The target is a DUF1636 domain-containing protein from Roseococcus.

Target sequence: MCWNPWRRRLPKPPIGQLQVCAPCTHPDREKRGPVRAGELFASRLATEVAARPELAALRVVAAPCIGNCAARCRVSFAGPGRWSWLIGGLDPGAPTDGLLDFARRWLEAPDGFVGKDDRPKPIRPLLLGRVPPPELAEFREPSTG

Starting minibinder sequence: QDYEIKPSDDPDYPSSLGRIILRRNPKTGKLERVYVVVAEFKDKKTAEENAPFAIRQFLKYAR

Computed backbone of the complex, before any changes:
């Protein structure tokens, strides 16, 4: 923890981000409004994360859309030296308890790897993929499948 | 840069996205092929649809 008595208390650096795809529309066409569902979801998640001390190391950011994926709404977890996780098919109006429990577990894991038994049940079917930290990414030839 | 989708042994994420690079082995001094895994996905279609984002995420922290 950094402290400097000559300045106002230094902000604690976040160890990771919850990146929310801002341009995503609501999966249910009838629930689409004038503001993109992804922008509203980012705002909702920022508020909910800020209310939870166990998530203090997580910064919620609104991110540009990556592509035309039917798996909206989408978020990802990422940070230096950490596994990233890509999640989709989120209902931006549904309860967020599973997502935020995953966030806590991701933060608690030293390298952001959330093991199979630690993945909250509501989030498991929504996990699309994961990205290793670069120091773990190298193999000799992959096994033939 | 060429990226490939290949099978993986992980039953939950059986589709890997990666590429082969040449790296000098520090022990022997010779170039060897190293497969760099960029991402692992639940299936091939998901890997194809999300490869550009996964590549960007990987490169952001790979330096």
């Amino acid at each position: 923890m950094c402290w400097n008595p000559w300045r106002r208390r230094l902000p604690k650096p976040p160890i990771g981000q919850l990146q929310v795809c801002a341009p995503c529309t609501h999966p249910d066409r009838e629930k689409r409004g004038p503001v993109r569902a992804g922008e509203l979801f980012a705002s909702r998640l920022a508020t909910e994360v800020a209310a939870r001390p166990e998530l203090a190391a997580l910064r919620v950011v609104a991110a540009p859309c990556i592509g035309n994926c039917a798996a909206r709404c989408r978020v990802s977890f990422a940070g230096p030296g950490r596994w990233s996780w890509l999640i989709g098919g989120l209902d931006p109006g549904a309860p967020t308890d599973g997502l935020l429990d995953f966030a806590r577990r991701w933060l608690e894991a030293p390298d952001g790897f959330v093991g199979k038994d630690d993945r909250p049940k509501p989030i498991r079917p929504l996990l699309l993929g994961r990205v290793p930290p670069p120091e773990l990414a190298e193999f000799r030839e992959p096994s033939t499948g | 840069q060429d990226y490939e989708i290949k099978p993986s042994d992980d039953p939950d994420y059986p589709s890997s996205l990666g590429r082969i690079i040449l790296r000098r082995n520090p022990k022997t001094g010779k170039l060897e092929r190293v497969y760099v895994v960029v991402a692992e996905f639940k299936d091939k279609k998901t890997a194809e649809e999300n490869a550009p984002f996964a590549i960007r995420q990987f490169l952001k922290y790979a330096r």

All structures and binding outcomes described here are computed, and none is measured.

The complex formed by the target and the binder bearing p.Arg33Lys/p.Glu49Ala is predicted to be about as tight as the starting one. On the binder's third strand, Arg33 grazes target Arg140 and Glu141, whereas Lys33 has no lasting partner. In the helix, Ala49 rests against target Asn68, which Glu49 does not steadily reach. These small changes may offset each other or matter little, and the starting sequence remains the working design.

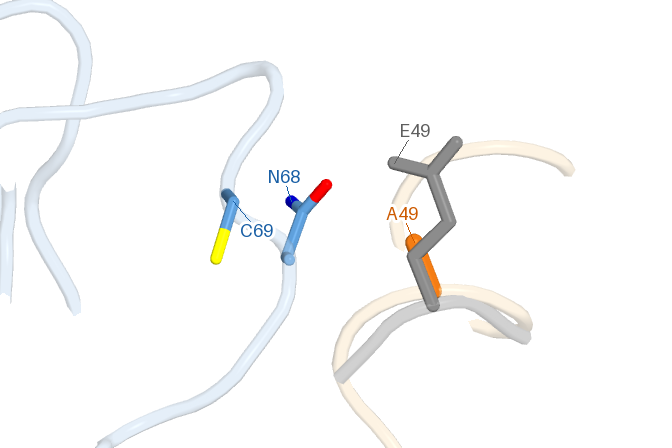
The p.Glu49Ala swap beside target Asn68 and Cys69, with the old side chain gray, the new one orange and target residues blue. Each close-up shows one of several predicted models, with close polar atoms joined by dashes; a bond that most other predictions lack is treated as absent in the text.

With p.Asn50Glu, the predicted affinity stays about where it was. Binder Asn50, in the helix, hydrogen-bonds to target Arg74 and lies against Leu86. Glu50 forms a salt bridge with that arginine and a hydrogen bond to target Asn68 but leaves the leucine, apparently an even trade. The swap is not kept.

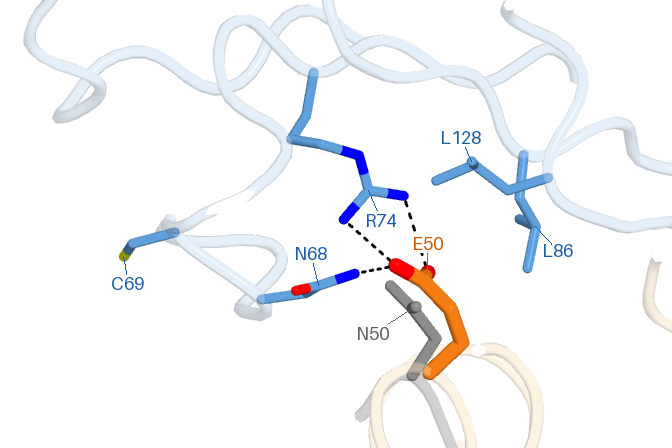
The p.Asn50Glu swap among target Asn68, Cys69, Arg74, Leu86 and Leu128.

The prediction for p.Lys6Tyr/p.Tyr13Phe is improved binding. On the binder's first strand, Lys6 brushes target Glu141, while Tyr6 makes no stable contact. In the binder's loop, Phe13 retains the tyrosine's packing against target Trp85, Gly129 and Arg130 and adds Leu127. A ring without a hydroxyl may better suit this largely nonpolar patch, although neither swap is tested alone. Both enter the working design.

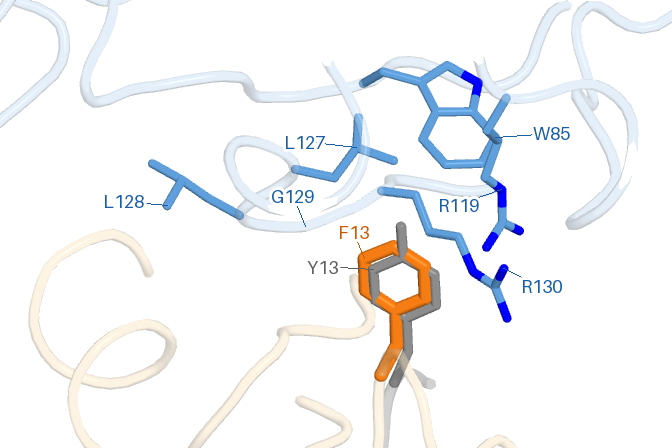
The p.Tyr13Phe swap with target Trp85, Arg119 and Leu127 through Arg130.

In modelled binding, the p.Asp12Ser/p.Gln57Asn variant is impaired. The binder's loop residue Asp12 forms salt bridges with target Lys116 and Arg119, whereas Ser12 offers only a hydrogen bond to the arginine. In the helix, Gln57 hydrogen-bonds to target Gln19, but the shorter Asn57 merely skims target Ser84 and Val131. Lost charge pairing is a plausible cause, though packing also thins elsewhere. Both swaps are dropped.

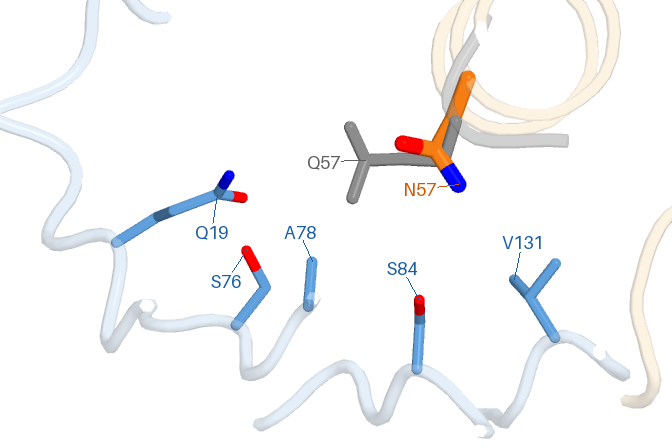
The p.Gln57Asn swap near target Gln19, Ser76, Ala78, Ser84 and Val131.

Once p.Arg23Tyr is made, the interaction is expected to remain about as strong as in the working design. Arg23, on the binder's second strand, forms a salt bridge with target Glu138, and Tyr23 finds no steady replacement. The bridge therefore seems dispensable, but the swap offers no advantage and Arg23 stays.

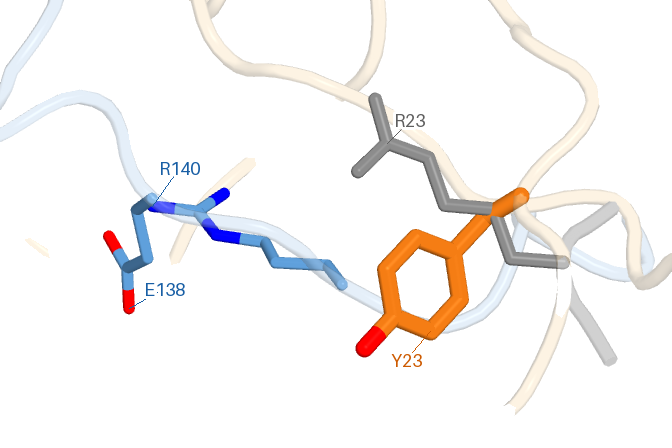
The p.Arg23Tyr swap with target Glu138 and Arg140.

The predicted effect of p.Leu17Trp/p.Val36Arg is to reduce binding sharply. Neither leucine nor tryptophan at position 17, on the binder's second strand, steadily touches the target. On the third strand, Val36 grazes target Ala137 and Glu138, while Arg36 makes a backbone hydrogen bond with target Ala137 and lies against Phe139. Binder Asp12 also loses its bridge to target Lys116 and gains one to Arg124. The bulky tryptophan may disturb the neighboring loop, but this variant cannot separate the swaps, and neither is kept.

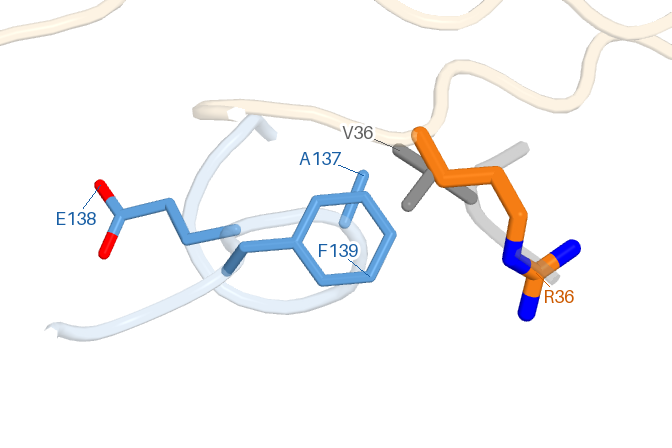
The p.Val36Arg swap beside target Ala137, Glu138 and Phe139.

The complex with the binder bearing p.Phe13Gly/p.Glu32Gln is predicted to be looser than with the working design. Gly13 has no side chain to replace the ring against target Trp85, Leu127, Gly129 and Arg130, and binder Asp10 and Asp12 lose their salt bridges. On the third strand, Gln32 hydrogen-bonds to target Arg140 and the Glu141 backbone, where Glu32 has no stable contact. That gain apparently cannot offset the loop's losses, and the pair is discarded.

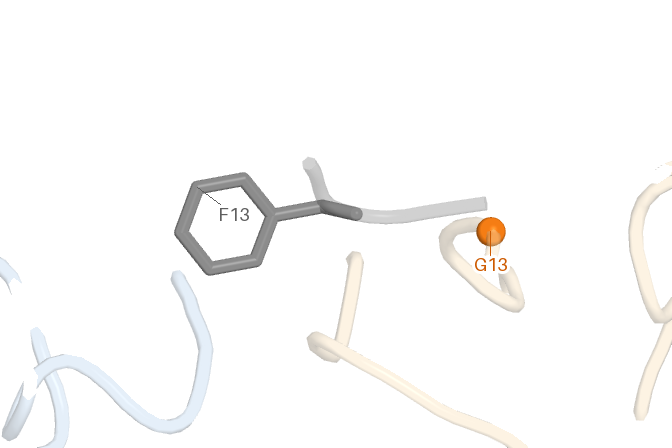
The p.Phe13Gly swap, with the old binder laid onto the new pose and no target residue near enough to draw.

With p.Thr46Asn, the computed affinity holds roughly level. Both residues at this binder helix position rest on target Leu128, suggesting that either small polar side chain serves. A new hydrogen bond from binder Lys42 to the backbone of target Pro125 brings no evident benefit, and Thr46 remains.

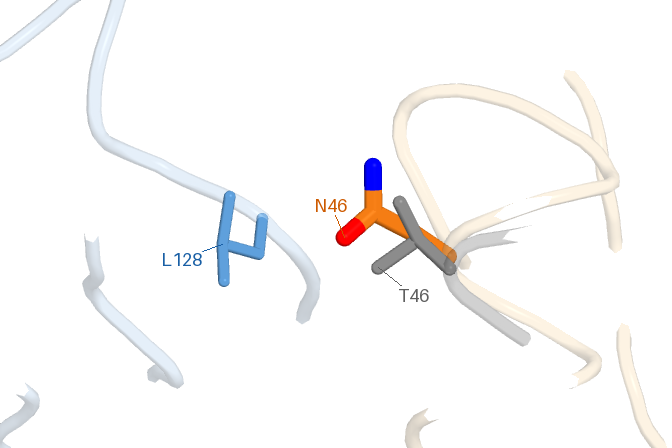
The p.Thr46Asn swap next to target Leu128.

For p.Phe13Glu/p.Glu32Ser, the prediction is poorer binding. Binder position 32 has no lasting contact before or after. Glu13 gives up the ring's packing, and the loop's salt bridges to target Lys116, Arg119 and Arg130 disappear, as they do with glycine. The repetition suggests that the ring holds the loop where its aspartates can reach their partners. Neither swap is retained.

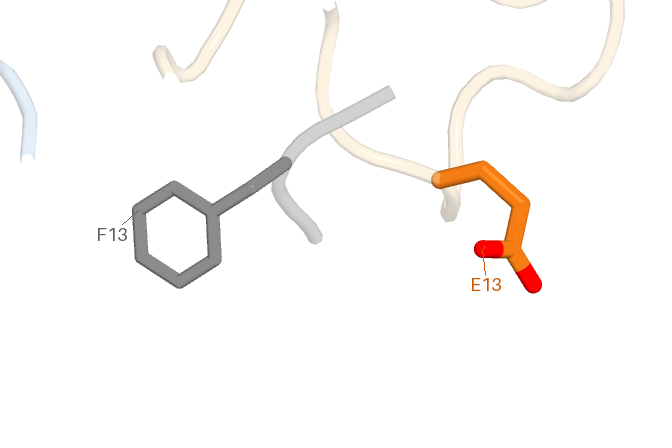
The p.Phe13Glu swap, with the old binder superimposed on the new pose and no target residue within drawing range.

In modelled binding, the p.Val36Gln variant is improved. Where binder Val36 only skims target Ala137 and Glu138, the longer Gln36 lies against target Phe139. Binder Arg23 trades its bridge to target Glu138 for contact with the same ring, and binder Val37 gains a backbone hydrogen bond with that glutamate. Despite some lost packing nearby, the target's tail seems to settle more favorably along the third strand. Gln36 joins the working design.

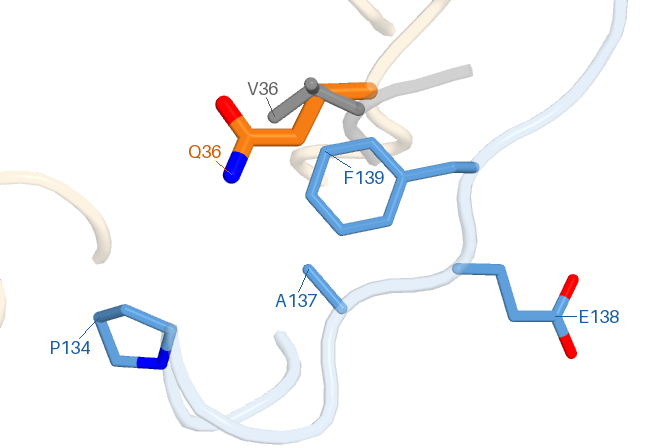
The p.Val36Gln swap with target Pro134, Ala137, Glu138 and Phe139.

Once p.Tyr6Glu is made, the predicted strength of the interaction is essentially preserved. Binder Tyr6 now rests on target Ser143, which Glu6 only brushes. This contact near the target's C-terminus probably contributes little, and the working design keeps Tyr6.

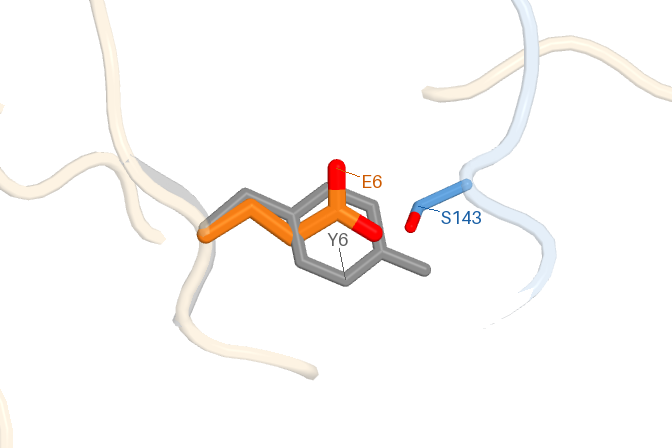
The p.Tyr6Glu swap beside target Ser143.

The expected effect of p.Glu40Asp/p.Tyr61Asp is to reduce binding greatly. Glu40, on the binder's third strand, pairs its backbone with target Arg130 and forms salt bridges with Arg130 and Arg140. Binder Tyr61, in the helix, packs against target Gly79, Pro80 and Pro134. Neither aspartate holds a steady contact, and the binder shifts on the target. Asp40 may be too short and Asp61 poorly suited to a proline-lined surface, but their separate costs are unknown. Both are rejected.

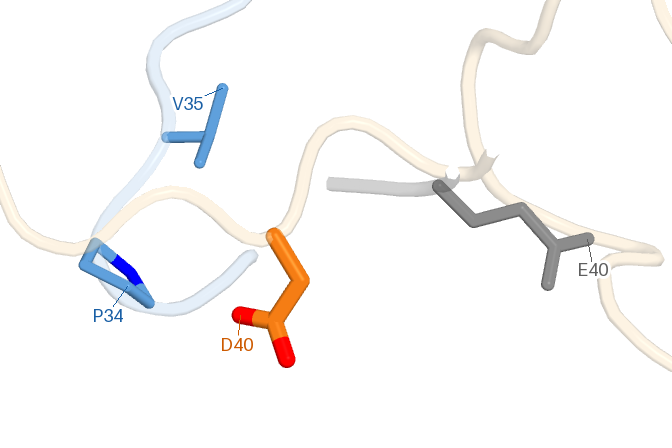
The p.Glu40Asp swap, with the old binder laid onto the new pose and target Pro34 and Val35 drawn.

The complex with the binder bearing p.Gln36Arg is predicted to be about as tight as with the working design. Arg36 keeps the contact with target Phe139 and adds Ala137, so either long side chain appears adequate, and Gln36 stays. This variant differs from the earlier p.Leu17Trp/p.Val36Arg variant only at binder position 17, which points to tryptophan as the source of that large loss.

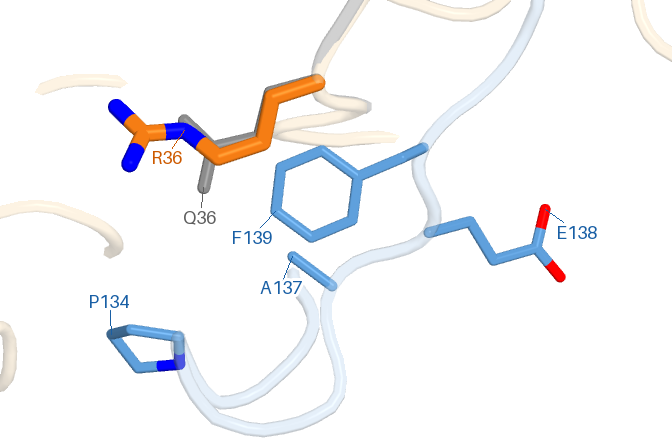
The p.Gln36Arg swap near target Pro134, Ala137, Glu138 and Phe139.

With p.Gln57Asp, the modelled affinity hardly moves. Binder Gln57 now only grazes target Gln19, Ala78, Ser84 and Val131, while Asp57 hydrogen-bonds to that serine. Tolerance of a shorter residue here suggests that the loss with p.Asp12Ser/p.Gln57Asn owes more to position 12. The swap is not adopted.

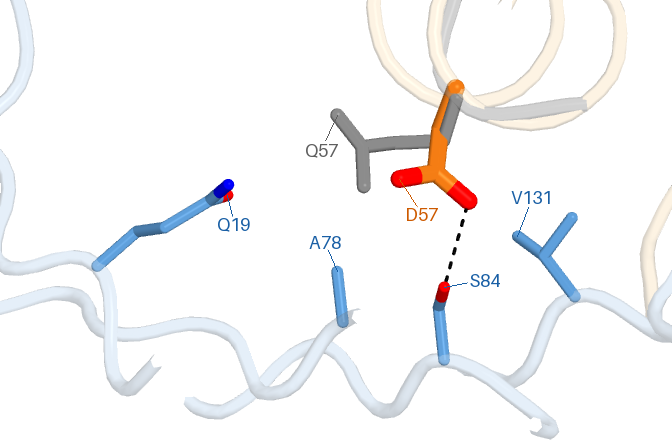
The p.Gln57Asp swap among target Gln19, Ala78, Ser84 and Val131.

The prediction for p.Tyr35His/p.Gln36His is poorer binding. On the binder's third strand, His35 keeps the backbone hydrogen bond with target Arg140 but packs against Pro142 instead of that arginine. Binder His36 still meets target Phe139 and adds Ala137. Losing the tyrosine's contact with the arginine may matter, as may lost packing by binder Ile20 and Phe58, but neither swap is isolated. The pair is set aside.

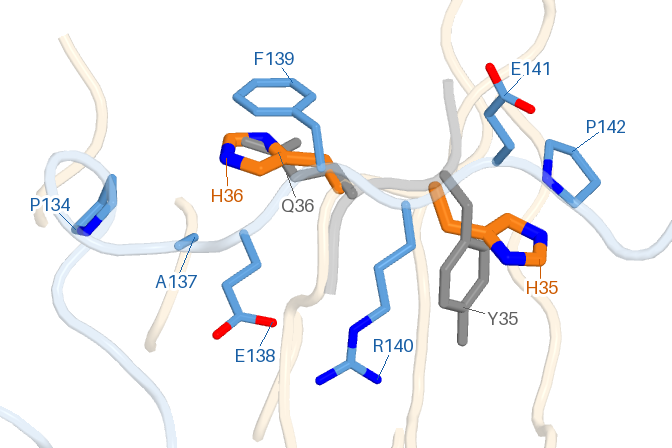
The p.Tyr35His/p.Gln36His swaps alongside target Pro134 and Ala137 through Pro142.

In computed binding, the p.Tyr6Gln variant is practically unchanged. Binder Gln6 rests on target Ser143 as tyrosine does, and binder Ser8 gains a hydrogen bond to target Arg140. An aromatic ring again seems unnecessary here, though the swap is not carried forward.

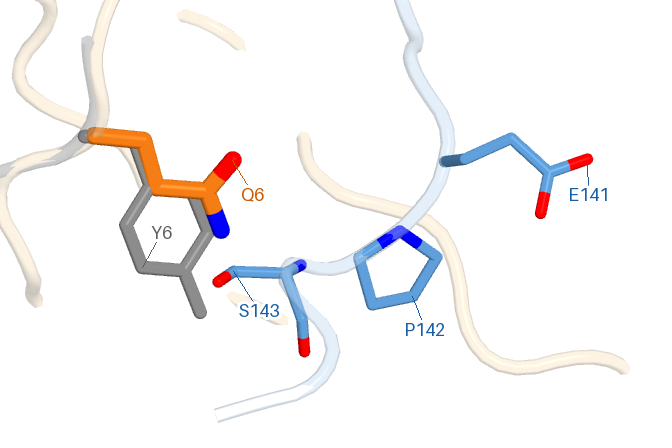
The p.Tyr6Gln swap with target Glu141, Pro142 and Ser143.

The best design overall carries p.Lys6Tyr/p.Tyr13Phe/p.Val36Gln. Its interface is modelled with confidence, and it is predicted to bind far better than the starting design.

Final sequence: QDYEIYPSDDPDFPSSLGRIILRRNPKTGKLERVYQVVAEFKDKKTAEENAPFAIRQFLKYAR

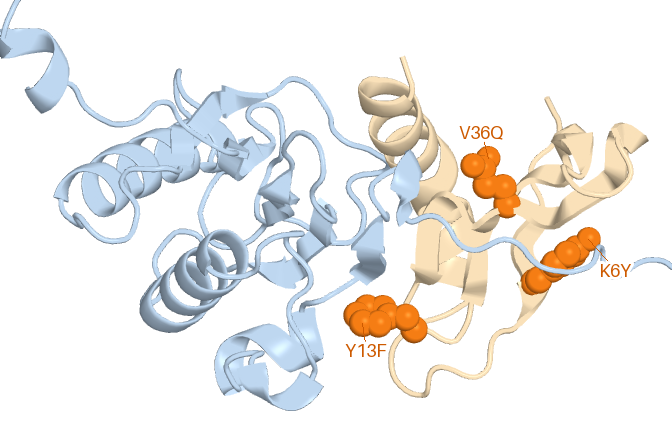
The whole final complex, with the target pale blue, the binder pale orange and side chains that differ from the start as orange spheres.

For this target, the predictions favor a binder loop with an aromatic ring at position 13, with phenylalanine in the best design, set against target Trp85, Leu127, Gly129 and Arg130. Acidic residues at binder positions 10 and 12 complement target Arg130, Lys116 and Arg119. They also favor a third strand that pairs its backbone with the target, with Tyr35 against target Arg140, a long side chain such as glutamine or arginine at 36 against target Phe139, and Glu40 reaching target Arg130 and Arg140. In the helix, Tyr61 covers target Pro80 and Pro134, while binder Phe53 and Phe58 supply nonpolar packing that no swap tests.

Binder positions 23, 33, 46, 49 and 50 tolerate the swaps tried, as do 6 with glutamate or glutamine and 57 with aspartate, and added polar contacts there bring no clear predicted gain. The predictions disfavor tryptophan at 17 and, on the evidence of paired swaps, removing the ring at 13 or the charge at 12, placing histidines at 35 and 36, and placing aspartates at 40 and 61.